# Designing a minibinder for a bacterial AraC family transcriptional regulator

Target sequence: MPAFHRHFKSATALSPLQYQKQLRLLQARQLLATEGLSVTATALDVGYESPTQFAREYARAFGLPPSKDAARMVASMRGTAH

Starting binder sequence: MERRRKFRRILELMRRIKRAAASRSEEDREEIADFFDDVLDNFKSGSLSDDVLIRVLRADLRLAA

Structure prediction before any mutation:
Amino acid sequence: MPAFHRHFKSATALSPLQYQKQLRLLQARQLLATEGLSVTATALDVGYESPTQFAREYARAFGLPPSKDAARMVASMRGTAH
Amino acid sequence: MERRRKFRRILELMRRIKRAAASRSEEDREEIADFFDDVLDNFKSGSLSDDVLIRVLRADLRLAA
Repeated sequence: MPAFHRHFKSATALSPLQYQKQLRLLQARQLLATEGLSVTATALDVGYESPTQFAREYARAFGLPPSKDAARMVASMRGTAH
Repeated sequence: MERRRKFRRILELMRRIKRAAASRSEEDREEIADFFDDVLDNFKSGSLSDDVLIRVLRADLRLAA
């Protein structure tokens, strides 16, 4: 992890806490896509106490709420049965 | 009967969140409705414990107020 610390400079104005939050949201999206976790379970797994706050921040980062993103992923998977 | 009591508690918290959020934007209310559906799915499947579901509902109630 030392290499990430060296590349994390304040030129972008992101604090370490803001950067860590962005990583949690990316991790959450990956969990929704690959692990089949519910939205509530995903929020808890990445460290949110409030699933609706998670959903709002997720939508801000990715352009749609996690419930809708997850529903698109499930619908896509059903079309490949055979 | 404890599971029935926990379910009644879940419904009560949902009603309180909906009431507290009545003046919020349509987007916020839609997010809350999606959250409620997710809670009910977890309750029916048992994938999250009843106490965990109650805890997340209480956290959202505090934020919805």

Nothing here is measured: all structures and outcomes are computed predictions.

## Mutant 1: V39F and A59I

Binder V39, in helix 2, grazes target T40, while binder A59, in helix 3, rests against target E49. Relative to the starting design, V39F with A59I is predicted to make a far poorer binder. No reliable bound structure emerges. Crowding is plausible, but either mutation could be responsible.

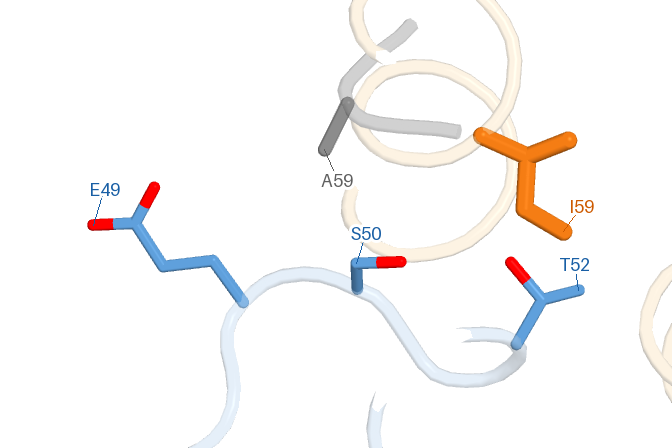
A59I is overlaid on the earlier pose near target E49, S50 and T52, with the old side chain gray, the new one orange and target residues blue. In every panel, a dashed line is a polar contact in that particular model; only those that persist from model to model count as bonds in the text.

## Mutant 2: L48W and D60S

Binder loop residue L48 lies against target T40 and A41, and binder D60, in helix 3, hydrogen-bonds to target S50 and T52. The mutant's predicted affinity drops sharply. Its placement is uncertain; tryptophan may be too bulky, or serine too short to preserve those bonds.

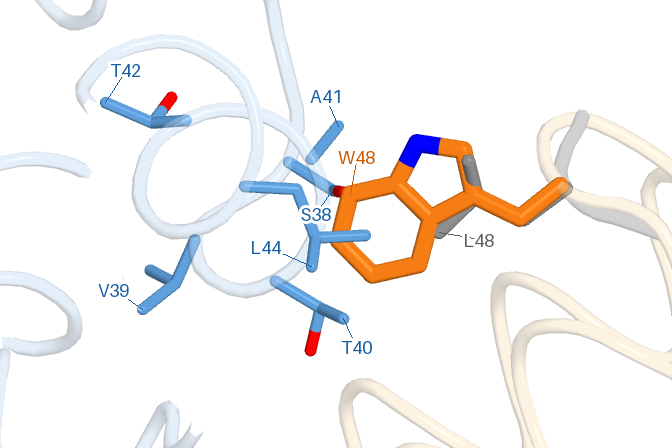
L48W is overlaid on the earlier pose near target T40, A41 and L44.

## Mutant 3: D38N

Binder D38, in helix 2, touches target V39 and hydrogen-bonds to the side chain and backbone of target T40. In the prediction, D38N seems to strongly disfavor complex formation relative to the start. Asparagine keeps the hydrogen bonds but loses the packing against target V39. Because the two side chains are similar in size, the charge probably matters: a carboxylate accepts hydrogen bonds more strongly than an amide.

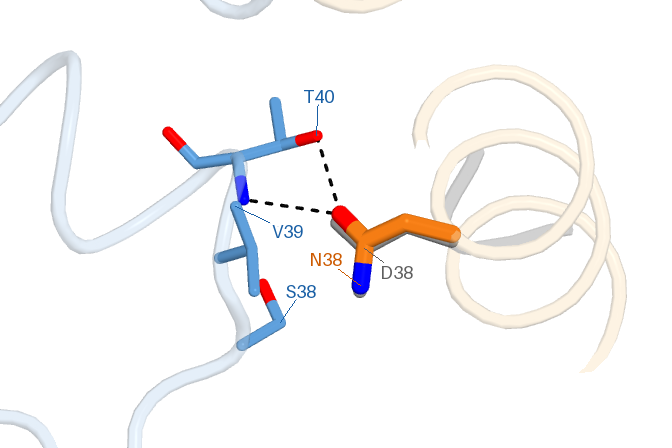
D38N is shown with target S38, V39 and T40.

## Mutant 4: F35S and A59K

Binder F35, in helix 2, covers target P51 and T52, and binder A59 meets target E49. Together, F35S and A59K seem to hurt predicted binding. The lysine forms a salt bridge with target E49, but the serine only skims target P51 and T52. Lost hydrophobic packing may outweigh the new charge pair.

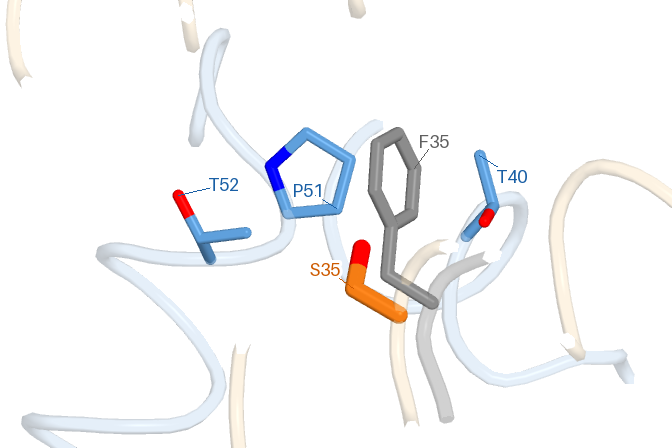
F35S is shown with target T40, P51 and T52.

## Mutant 5: D38E and L63A

Binder D38 bonds to target T40, while binder L63, in helix 3, brushes target S50 and Q53. The modeled complex suggests that D38E with L63A greatly loosens binding versus the start. Glutamate hydrogen-bonds to target S38, V39 and T40, but binder N42 loses its bond to target S38; the alanine just grazes target S50. Keeping the charge may not suffice when a longer side chain disturbs its neighbors.

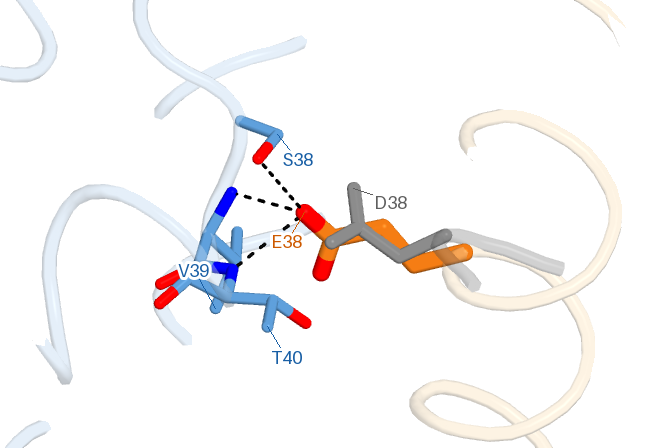
D38E is shown with target S38, V39 and T40.

## Mutant 6: E31K and L48E

Binder E31, in helix 2, leans on target R56, and binder L48 on target T40 and A41. According to the prediction, this mutant binds far worse than the start, which remains the best design so far. There is no dependable structure to inspect. Lysine may repel target R56, and glutamate may be a poor substitute for leucine's nonpolar surface.

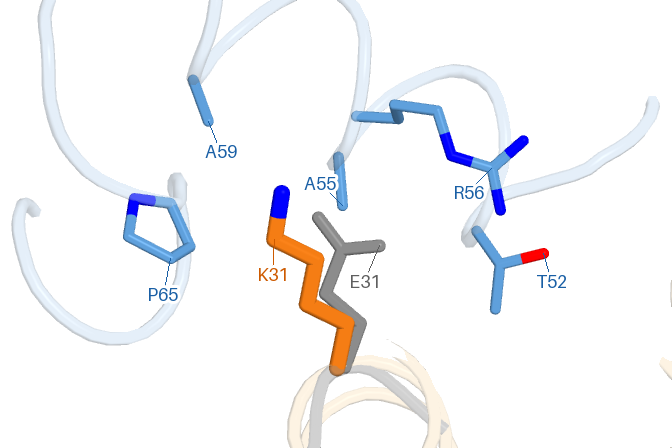
E31K is overlaid on the earlier pose near target A55, R56 and P65.

## Mutant 7: E31L and F35L

Binder E31 contacts target R56, and binder F35 contacts target P51 and T52. Relative to the start, leucine at both positions is predicted to make a better binder, and both mutations are carried forward. Binder L31 spreads across target A55, R56 and P65, while binder L35 retains target P51. The broader hydrophobic contact at position 31 is a likely reason, though neither mutation is tested alone.

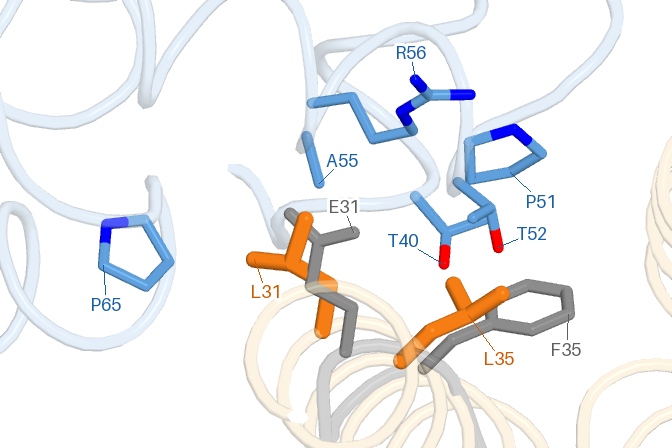
E31L and F35L are shown with target P51, T52, A55, R56 and P65.

## Mutant 8: R24G and R62K

Binder loop residue R24 sits near the similarly charged target R56, and binder R62, in helix 3, grazes target E49. Predicted affinity is roughly maintained, and neither mutation is kept. Neither new residue holds a steady target contact, suggesting that these positions are peripheral and that any repulsion between the arginines costs little.

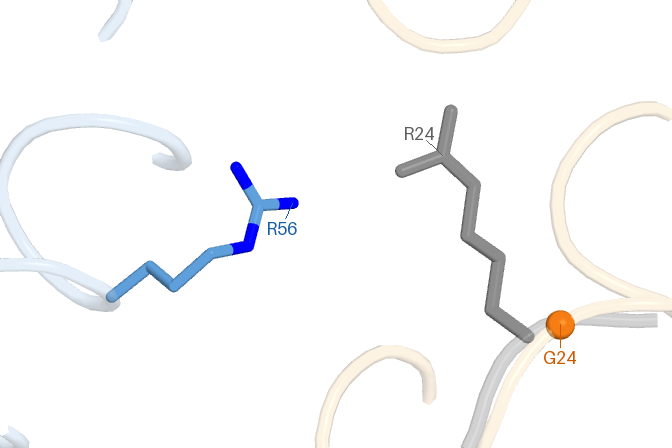
R24G is shown with target R56.

## Mutant 9: L63A

Binder L63 lightly touches target S50 and Q53. Relative to the best design so far, L63A seems to leave modeled complex formation about the same, and it is not kept. Alanine retains a faint contact with target S50. This tolerance points to D38E as the likely problem in mutant 5, although the background sequence now differs.

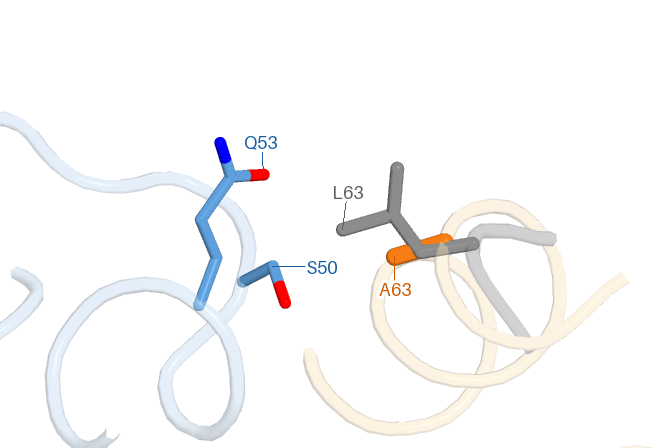
L63A is shown with target S50 and Q53.

## Mutant 10: D28I and D38S

Binder D28, in helix 2, forms a salt bridge with target R56, and binder D38 hydrogen-bonds to target V39 and T40. Replacing both seems to hurt predicted binding badly. The binder cannot be placed with confidence, perhaps because it loses polar anchors in two places at once.

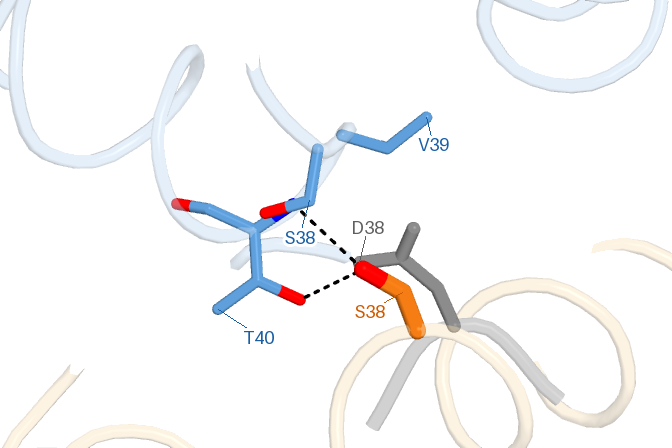
D38S is shown with target S38, V39 and T40.

## Mutant 11: D38Q and L48I

Binder D38 engages target V39 and T40, beside the contact of binder L48 with target T40 and A41. The modeled complex suggests much looser binding than for the best design so far. Isoleucine preserves leucine's contacts, but glutamine makes none of aspartate's hydrogen bonds, and binder N42 lets go of target S38. D38Q therefore looks the likelier cause.

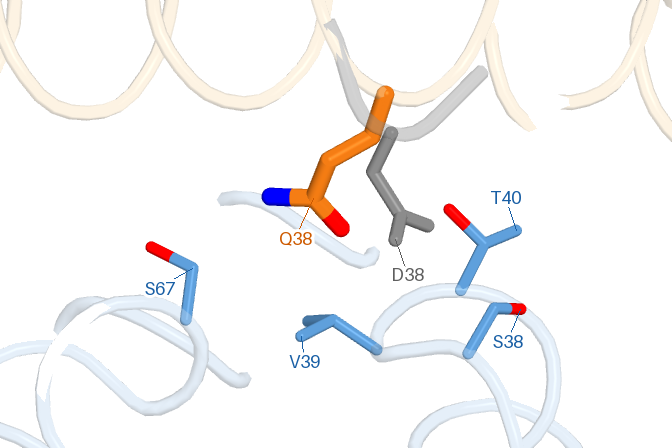
D38Q is shown with target S38, V39, T40 and S67.

## Mutant 12: D60E

Binder D60 hydrogen-bonds to target S50 and to the side chain and backbone of target T52. According to the prediction, D60E binds better than the best design so far, and it is carried forward. Glutamate keeps these bonds and adds packing against target S50 and P51, while binder L35 now reaches target T52. The extra methylene may let the carboxylate meet the same partners with a snugger fit.

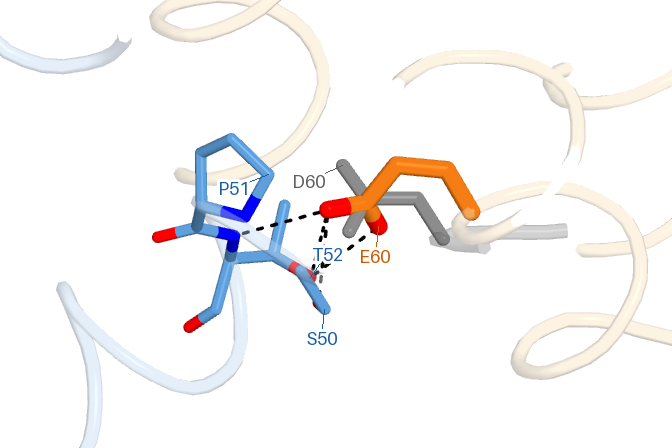
D60E is shown with target S50, P51 and T52.

## Mutant 13: N42T and V56I

Binder N42, in helix 2, hydrogen-bonds to target S38, and binder V56, in helix 3, nestles among target T40, L44 and P51. Relative to the best design so far, N42T with V56I is expected to make a poorer binder. Threonine loses the hydrogen bond, isoleucine loses target T40, and binder A59 leaves target E49. Shorter polar reach or altered packing could each contribute.

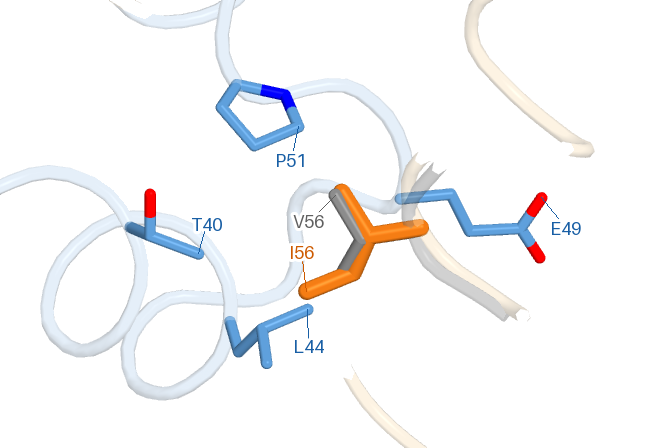
V56I is shown with target T40, L44, E49 and P51.

## Mutant 14: K6Y and A59V

Binder K6, in helix 1, has no persistent target contact, whereas binder A59 touches target E49. Predicted affinity increases, and both mutations join the best design so far. Valine contacts target E49 and S50, although binder E60 gives up target P51. Tyrosine makes no steady contact either, so better filling by valine is the simplest inference, but the two effects are not separated.

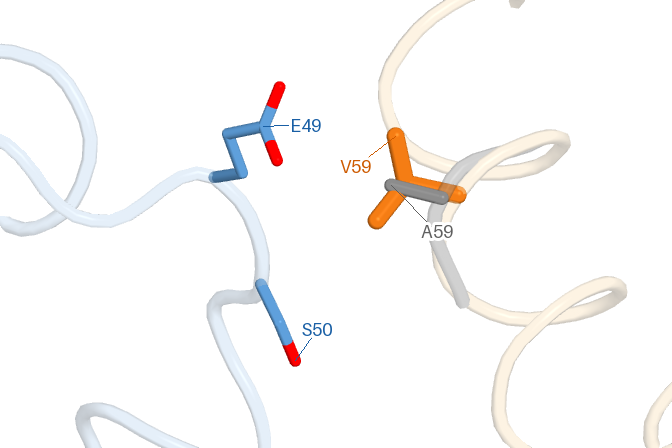
A59V is shown with target E49 and S50.

## Mutant 15: L31K and V56Q

Binder L31 covers target A55, R56 and P65, and binder V56 meets target T40, L44 and P51. Relative to the best design so far, these mutations seem to strongly disfavor the modeled complex. No trustworthy binding arrangement results, plausibly because a charged and a polar side chain now occupy sites suited to nonpolar ones.

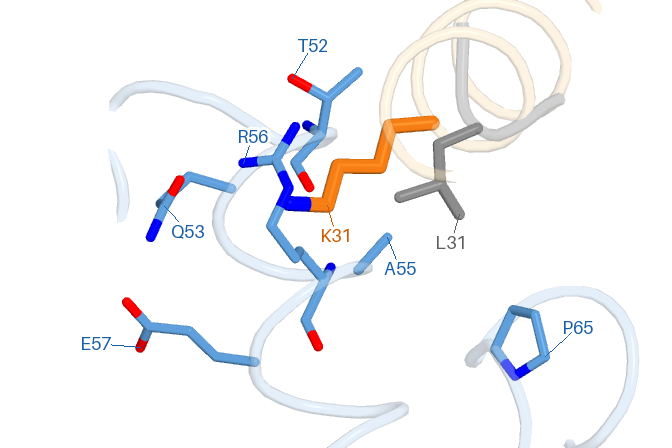
L31K is overlaid on the earlier pose near target A55, R56 and P65.

## Mutant 16: D38L

Binder D38 rests on target V39 and hydrogen-bonds to target T40. D38L alone seems to hurt predicted binding severely. Leucine only brushes target T40 and the binder shifts, with binder D34 losing its hydrogen bond to target S67 and binder V56 its contact with target T40. The aspartate's bonds apparently help hold the wider interface in register.

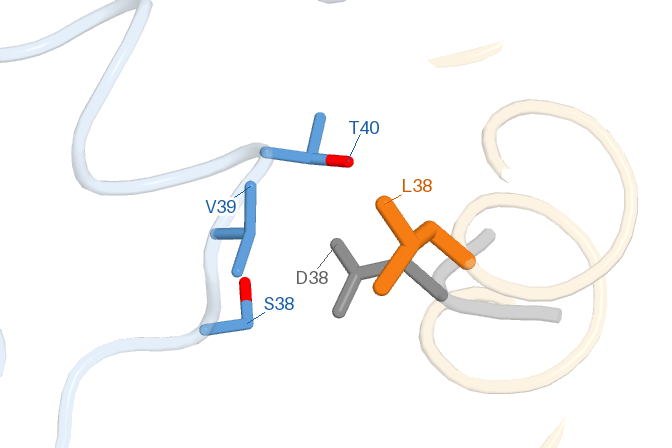
D38L is shown with target S38, V39 and T40.

## Mutant 17: V39L and V56A

Binder V39 skims target T40, and binder V56 fits against target T40, L44 and P51. The modeled complex suggests that V39L with V56A loosens binding versus the best design so far, so neither is kept. Leucine gains packing against target T40, but alanine retains only a faint contact with target P51. The gap at position 56 probably costs more than leucine recovers.

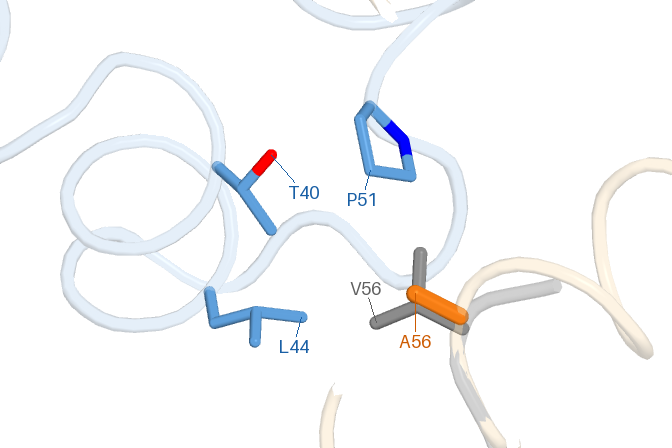
V56A is shown with target T40, L44 and P51.

## The final design: K6Y, E31L, F35L, A59V and D60E

Mutant 14 is the best design overall. Its interface is modeled confidently, and it is predicted to bind far better than the start.

Final binder sequence: MERRRYFRRILELMRRIKRAAASRSEEDRELIADLFDDVLDNFKSGSLSDDVLIRVLRVELRLAA

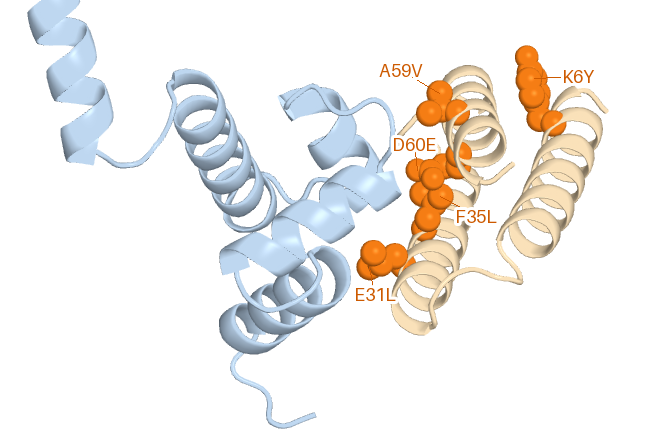
The final complex shows the target in pale blue and the binder in pale orange, with side chains that differ from the start as orange spheres.

## What this target wants from a binder

The predictions favor two acidic anchors on binder helices 2 and 3, each of a particular length. Position 38 calls for aspartate against target V39 and T40: every mutant carrying asparagine, glutamate, serine, glutamine or leucine there fares far worse. At position 60, facing target S50 and T52, glutamate is preferred to aspartate.

Around these anchors, the predictions favor medium-sized nonpolar side chains. Binder L31 covers target A55, R56 and P65; binder L35 covers target P51 and T52; and binder L48 lies on target T40 and A41. Binder V56 fits among target T40, L44 and P51, with binder V59 against target E49 and S50. Binder D28, D34 and N42 supply polar links to target R56, S67 and S38, respectively, though their individual value is untested.

Above all, the predictions argue against replacing binder D38. Less certainly, since the evidence comes from paired mutations, they discourage lysine at binder position 31, serine at 35 or 60, tryptophan or glutamate at 48, and a smaller, larger or polar substitute for valine at 56.